Q: How does a binder grip a site that combines a positively charged loop, exposed backbone and a partly polar, partly greasy pocket? The target is a bacterial HIT domain-containing protein, and the design is a 74-residue minibinder.

Target: MASIFSRIIQGELPCEKIDETDNEICFLDISPFTEGHTLVIPKREVARFEELPETEALSLMQTLQRLAKAVCKAYGGSDYNIQLNNGPDAGQEVPHVHFHIIPRPDGLRVPKLGKYADGQMAEVGARIRACLDS

Starting binder: QLPPLSDEDLEAIVEEARRRLEEEGLAGARRYFNQVQDRYNDSGRPLTKEEYNRILDRFERDLGLSDDDLIYVS

Folding the sequences together gives this model.
């Protein structure tokens, strides 16, 4: 059964897409920890990072860095977390590799946002997209 | 909406996080604390920054969990 991320990649489910390459899709997390919480996801459906082909892992890292620059710029040059949960014991709930970029303009001591207000997700998506390759 | 975080609520949260940490490790404690935050958010009354800090202070003091241990992503 295809993961929820594979269904998004195939156009079956909606997302607030930030960017897409031949090998990756990048979109906003719908249950954000902080505003601008972004996912960077290889199109290959594998649950474990070490199972990605090396060329695709390199592509993923290049895209991850590019998205981190955009998110960072969108939030005033702020610090951010990059996190991967590899496997269920590490907290992976969707069995498909996904990196998180979590903006930290106010540090670590900020409660989970949890959800966007009406219209906010689209505004956040546009804000980050405007910072891509700028 | 849920009421403000009472001292009793805080004690219950710390003890359940301890149980999850002992039984399921860091991932369990993270998942539990995420569930707490979702409960408050879904109620329409998110935890305040002060309440959040009270919980984090207790998690550090009593459970040895640092702030970055508690970043939950799924």
């Amino acid at each position: 059964m295809a993961s929820i991320f594979s269904r998004i990649i195939q156009g079956e489910l909606p997302c607030e897409k930030i960017d897409e390459t031949d090998n990756e899709i990048c979109f906003l997390d719908i249950s954000p920890f902080t505003e601008g919480h972004t996912l960077v996801i290889p199109k290959r459906e594998v649950a474990r990072f070490e199972e990605l082909p090396e060329t695709e892992a390199l592509s993923l890292m290049q895209t991850l860095q590019r998205l981190a620059k955009a998110v960072c710029k969108a939030y005033g040059g702020s610090d951010y977390n990059i996190q991967l949960n590899n496997g269920p014991d590490a907290g992976q709930e969707v069995p498909h590799v996904h990196f998180h970029i979590i903006p930290r303009p106010d540090g670590l001591r900020v409660p989970k946002l949890g959800k966007y207000a009406d219209g906010q997700m689209a505004e956040v998506g546009a804000r980050i997209r405007a910072c891509l390759d700028s | 909406q849920l009421p403000p975080l009472s001292d009793e609520d805080l004690e219950a949260i710390v003890e359940e996080a301890r149980r999850r940490l002992e039984e399921e490790g860091l991932a369990g404690a993270r998942r539990y604390f995420n569930q707490v935050q979702d409960r408050y958010n879904d109620s329409g009354r998110p935890l305040t920054k002060e309440e959040y800090n009270r919980i984090l202070d207790r998690f550090e003091r009593d459970l040895g969990l640092s702030d970055d241990d508690l970043i939950y992503v799924s």

A: It has to reconcile charge, hydrogen bonding and shape. None of these binders has been made or assayed, so structures and outcomes alike are computed. Each step alters the incumbent, the best design so far.

Q: The first substitutions are Arg31 to Thr and Asn53 to Gln. Arg31 grazes target Pro88, Gly91 and Glu93; Asn53 grazes target Arg109. True or false: these favor binding.

A: False; predicted binding is about the same, and the incumbent stays. Thr31 has no steady partner and Gln53 still grazes Arg109, so little seems at stake.

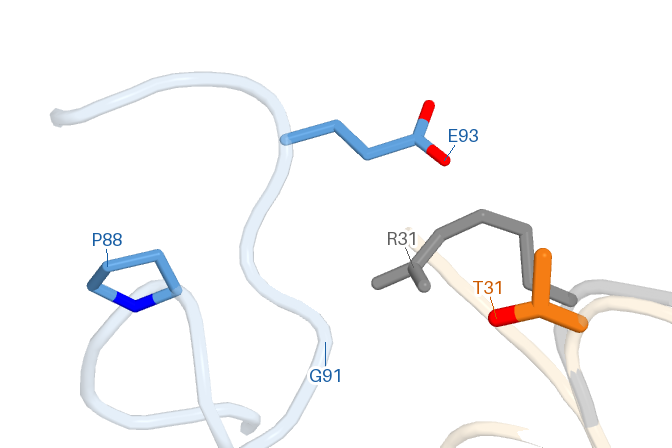
Arg31 to Thr near target Pro88, Gly91 and Glu93, with the old side chain gray, the new orange and target residues blue. Only one of the repeated predictions is pictured each time, with dashes for its possible hydrogen bonds; the text goes by what most predictions agree on, which may be fewer bonds.

Q: Would you expect Asn53 to Glu with Tyr72 to Phe to destabilise the complex? Tyr72 hydrogen-bonds to target Glu93.

A: No, it is likely stabilised, and both carry forward. Phe72 rests against target Gln83 and Asn85. Glu53 only skims target Arg109, though its charge may suit that loop. Neither earns sole credit.

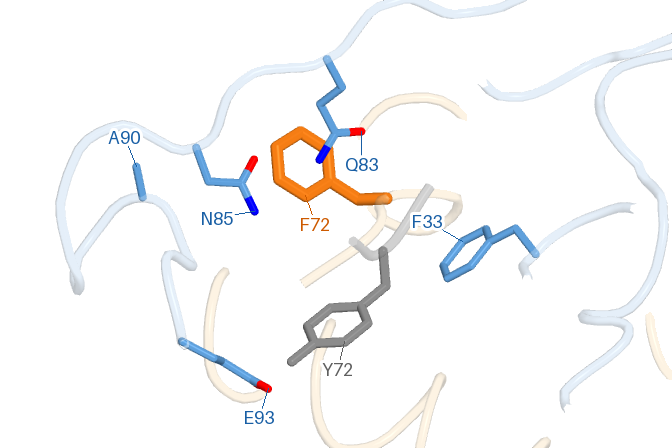
Tyr72 to Phe near target Gln83, Asn85 and Glu93.

Q: Does Gln35 to Glu with Ser74 to Asn impair binding? Gln35 has no steady contact; Ser74 hydrogen-bonds to target Glu93.

A: No; modelled binding is left intact, and the incumbent stays. Glu35 also lacks a partner, while Asn74 leans on Glu93, perhaps an even trade.

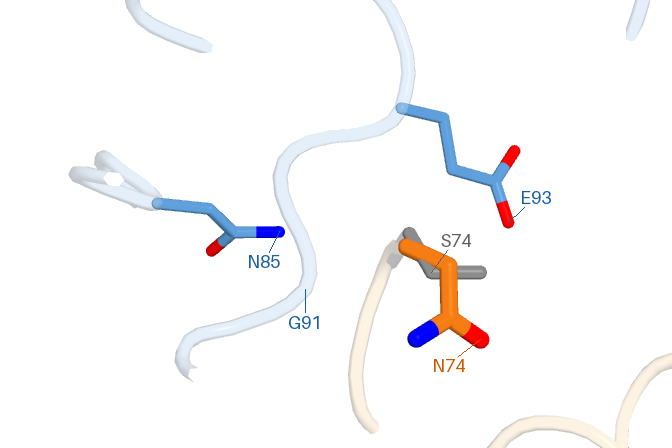
Ser74 to Asn near target Asn85, Gly91 and Glu93.

Q: Does binding survive Ser74 to Asn paired instead with Asn34 to Asp? Asn34, in helix 2, lies against target Phe33.

A: Yes, and it is predicted to improve; both are kept. Asp34 forms a salt bridge with target Lys112, while Asn74 makes only glancing contacts. Given the previous step, the bridge is the likelier cause.

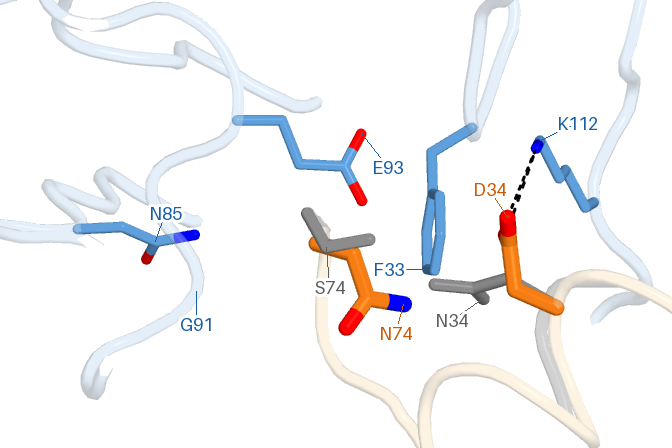
Ser74 to Asn and Asn34 to Asp near target Phe33, Glu93 and Lys112.

Q: True or false: Asp38 to Glu with Asp57 to Trp favors binding. These helical aspartates bridge to target Lys112 and Arg109, respectively.

A: False; predicted binding falls sharply, and the pair is dropped. Neither newcomer holds a contact, and binder Asp34 loses its bridge too. Glutamate keeps the charge, so reach may also matter.

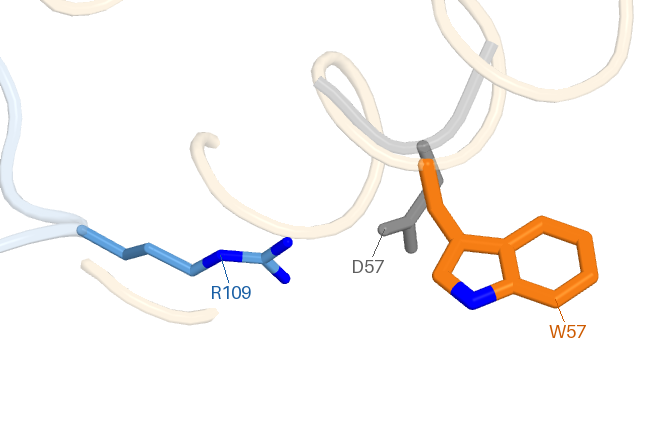
Asp57 to Trp near target Arg109.

Q: Would Leu47 to Arg with Val73 to Asp destabilise the complex? Loop residue Leu47 brushes target Pro111; Val73, in the tail, nestles among target Phe33, His37, Gln83, His100 and Ile102.

A: Yes, likely severely, so the incumbent stands. No reliable bound arrangement emerges. Burying a carboxylate in valine's pocket is plausibly costly, though Arg47 may contribute.

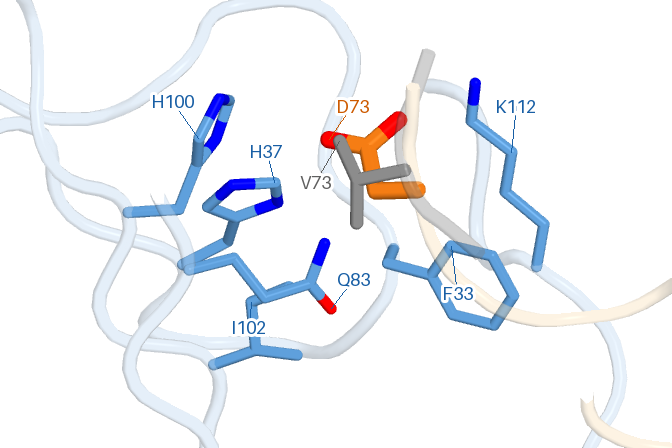
Val73 to Asp near target Phe33, His37, His100 and Ile102.

Q: Does Leu56 to Pro with Asp57 to Tyr impair binding? From helix 3, Leu56 presses on target Arg109 while Asp57 pairs with its charge.

A: Yes, predicted binding is badly impaired, and neither is kept. The binder cannot be placed confidently. Proline probably disrupts the helix, and tyrosine removes a complementary charge.

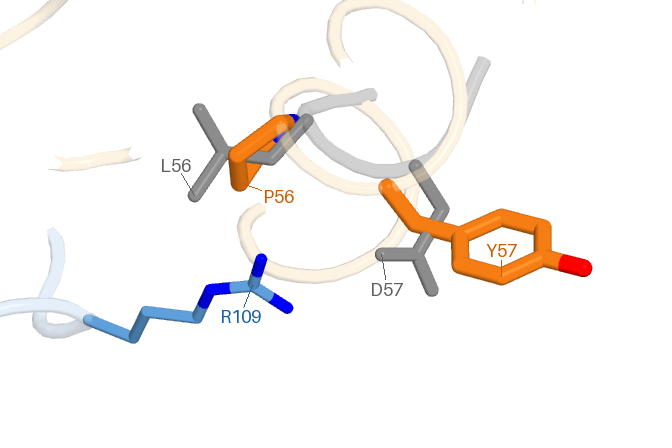
Leu56 to Pro and Asp57 to Tyr near target Arg109.

Q: Does binding survive Asn41 to Ser with Ile71 to Phe? Asn41, in helix 2, hydrogen-bonds to the backbone of target Lys112 and Leu113; tail residue Ile71 contacts target Leu108 and Arg109.

A: No, it is predicted to weaken greatly; both are discarded. The binding geometry is uncertain, but serine may fall short of that backbone, and the ring may displace the tail.

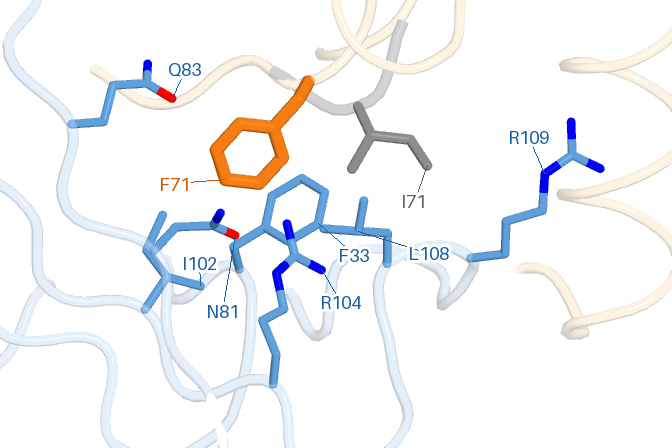
Ile71 to Phe near target Phe33, Leu108 and Arg109.

Q: True or false: Asp34 to Arg with Arg61 to Glu favors binding. Asp34 bridges to target Lys112; Arg61 has no lasting contact.

A: False; modelled binding is strongly disfavored, and the incumbent remains. Arg34 pairs with target Glu93 instead, which apparently cannot offset putting a positive charge near Lys112. Glu61 touches nothing steadily but may act indirectly.

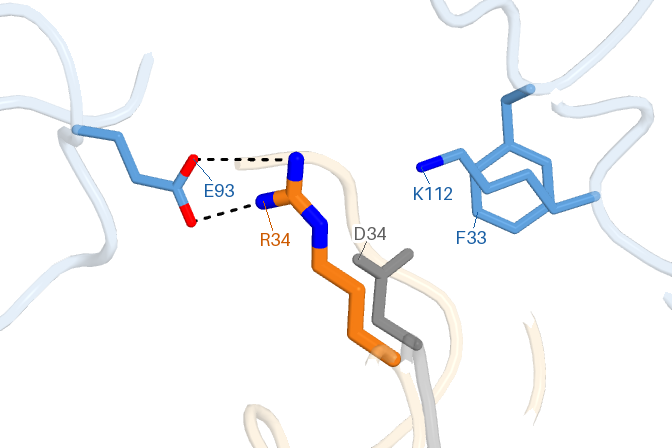
Asp34 to Arg near target Phe33, Glu93 and Lys112.

Q: Would you expect Asp67 to Gln with Ile71 to Phe to destabilise the complex? Both tail residues contact target Arg109, Asp67 through a salt bridge.

A: Yes, likely by a wide margin, so neither stays. Gln67 hydrogen-bonds to target Leu108's backbone, and Phe71 moves onto target Phe33, Gln83, Ile102 and Arg104. Losing the bridge and binder Val73's backbone bond to Gln83 may outweigh that packing.

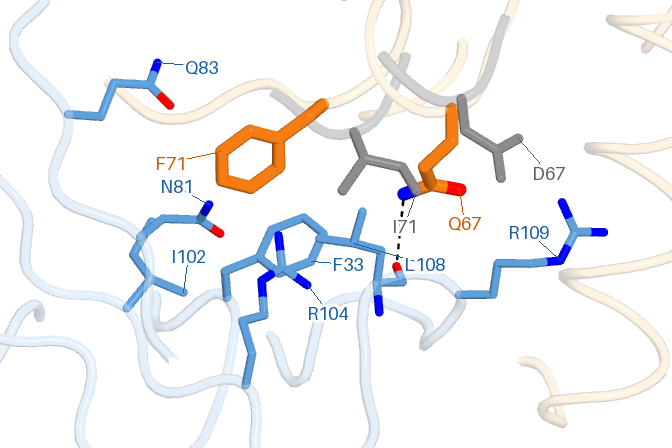
Ile71 to Phe and Asp67 to Gln near target Phe33, Leu108 and Arg109.

Q: Does Tyr52 to Phe with Leu56 to Glu impair binding? Both helix 3 residues touch target Arg109; Tyr52 also covers target Val110 and Pro111, hydrogen-bonding to Val110's backbone.

A: Yes, computed binding suffers heavily, and the incumbent holds. Phe52 keeps the packing without the hydrogen bond, and Glu56 bridges to Arg109. That bridge seemingly cannot replace the hydroxyl and leucine's nonpolar surface.

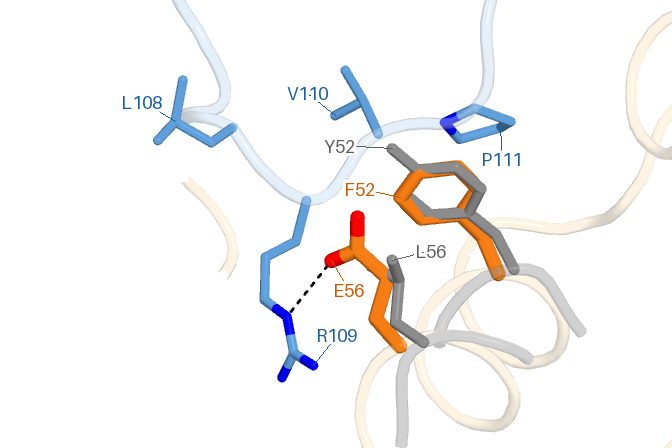
Tyr52 to Phe and Leu56 to Glu near target Arg109, Val110 and Pro111.

Q: Does binding survive Tyr52 to Leu with Glu53 to Asp? Glu53 only skims target Arg109.

A: No, it weakens in the prediction, and both are dropped. Asp53 gains a bridge to Arg109, while Leu52 packs without bonding to target Val110. Binder Asn41 and Lys49 also lose bonds to the target backbone, which may explain the decline.

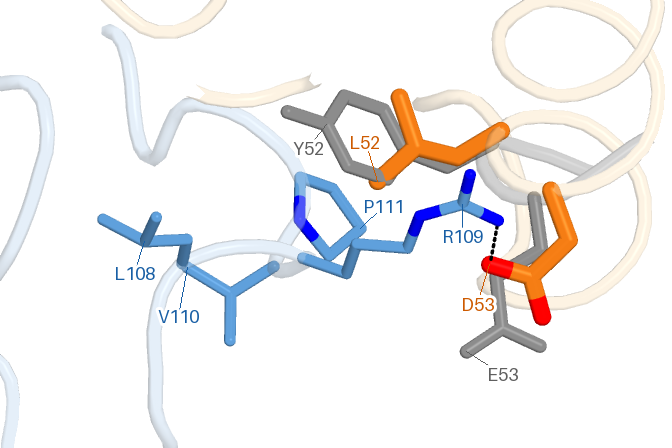
Tyr52 to Leu and Glu53 to Asp near target Arg109, Val110 and Pro111.

Q: True or false: Phe59 to Leu with Phe72 to Tyr favors binding. Phe59, in helix 3, has no steady target contact; Phe72 meets target Gln83.

A: True, as predicted, and both carry forward. Tyr72 packs against target Gln83 and Asn85, hydrogen-bonding to Asn85 and target Ala90's backbone. It originally bonded to target Glu93, so its value may depend on context. Leu59 stays off the interface, though an indirect effect is possible.

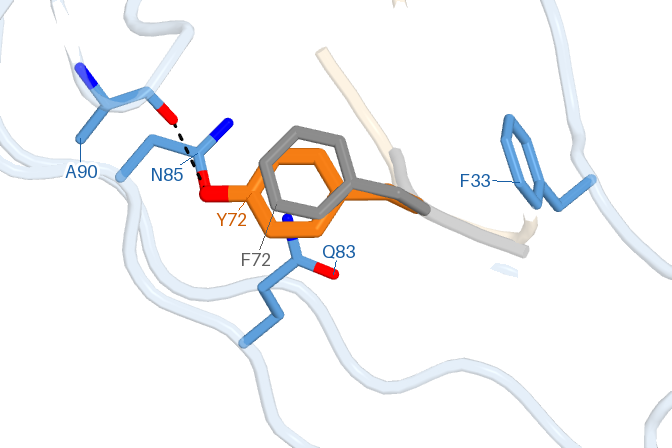
Phe72 to Tyr near target Gln83, Asn85 and Ala90.

Q: Would Asn41 to Asp with Leu56 to Val destabilise the complex? They hold the target's Lys112–Leu113 backbone and Arg109, respectively.

A: Yes, likely greatly; the incumbent stays. No dependable pose appears. Aspartate lacks asparagine's hydrogen-bond donor, and valine is shorter and less suited to helices than leucine, so either could be responsible.

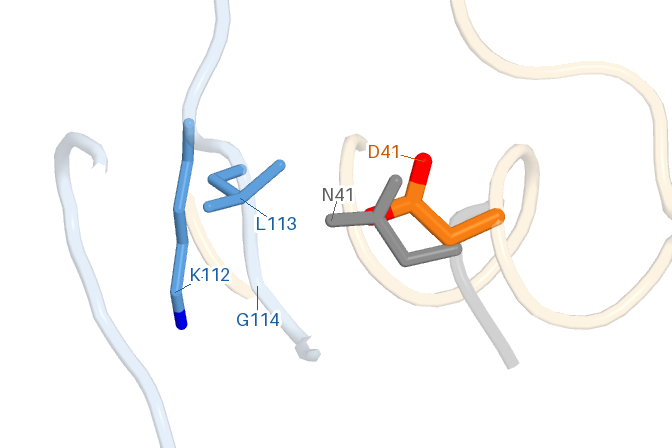
Asn41 to Asp near target Lys112, Leu113 and Gly114.

Q: Does Leu47 to Ile with Asp68 to Asn impair binding? These loop residues lightly touch target Pro111 and Leu108, respectively.

A: Yes, predicted binding drops steeply, and neither is retained. Ile47 settles against Pro111 and Asn68 remains peripheral, which hardly explains it. The cause may be indirect, since binder Tyr52 loses its backbone bond and binder Ile71 its packing.

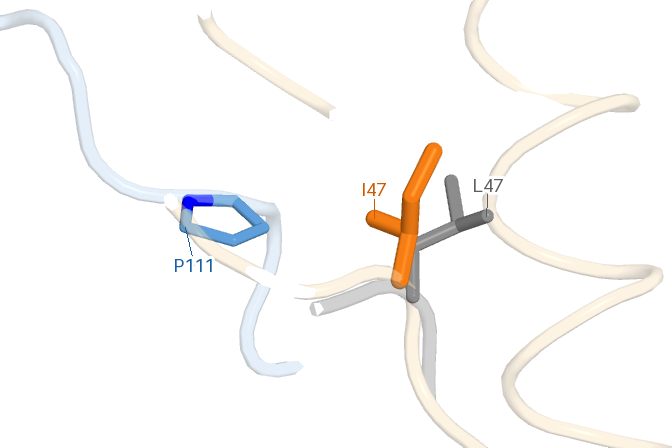
Leu47 to Ile near target Pro111.

Q: Does binding survive Glu53 to Asn with Tyr72 to Ser? Glu53 grazes target Arg109; Tyr72 engages target Gln83, Asn85 and Ala90.

A: No, modelled binding is far weaker, and both are rejected. Asn53 hydrogen-bonds to Arg109, but Ser72 scarcely reaches target Phe33 and Gln83. The missing ring probably matters, and the lost charge may too.

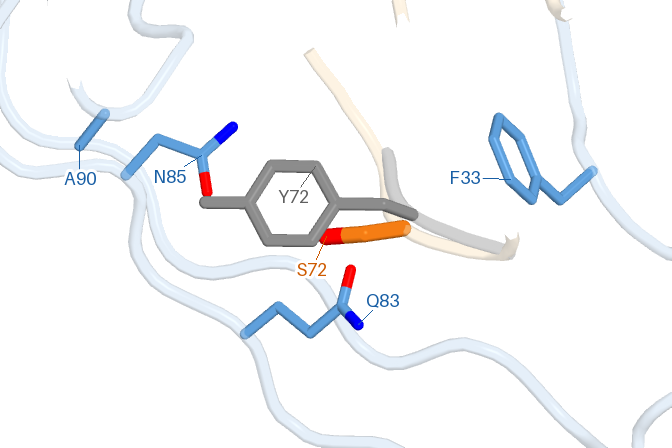
Tyr72 to Ser near target Phe33, Gln83, Asn85 and Ala90.

Q: Which design is best overall?

A: The incumbent carrying Asn34 to Asp, Asn53 to Glu, Phe59 to Leu and Ser74 to Asn. It is predicted to bind far better than the start, with a confidently modelled interface.

Final binder: QLPPLSDEDLEAIVEEARRRLEEEGLAGARRYFDQVQDRYNDSGRPLTKEEYERILDRLERDLGLSDDDLIYVN

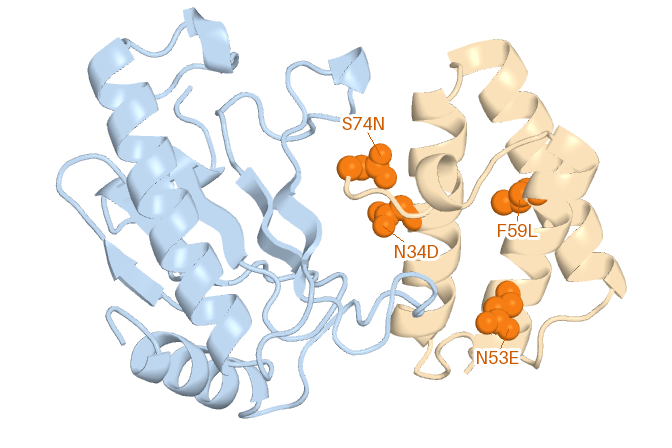
The final complex, with the target pale blue, the binder pale orange and side chains differing from the start as orange spheres.

Q: What does this target want from a binder?

A: The predictions favor aspartates at binder positions 34 and 38 for target Lys112, and at 57 and 67 for target Arg109, with binder Leu56 and Ile71 lying against that arginine. They favor hydrogen bonds to the loop's backbone from binder Gln37, Asn41, Lys49 and Tyr52. In the tail, they prefer an aromatic ring at 72, tyrosine in the final setting, and a small nonpolar valine at 73.

Because substitutions come in pairs, individual blame is uncertain. Still, the predictions discourage a positive charge at 34, an acid at 73, proline in helix 3, bulky rings at 57 or 71, and trading backbone hydrogen bonds for extra salt bridges.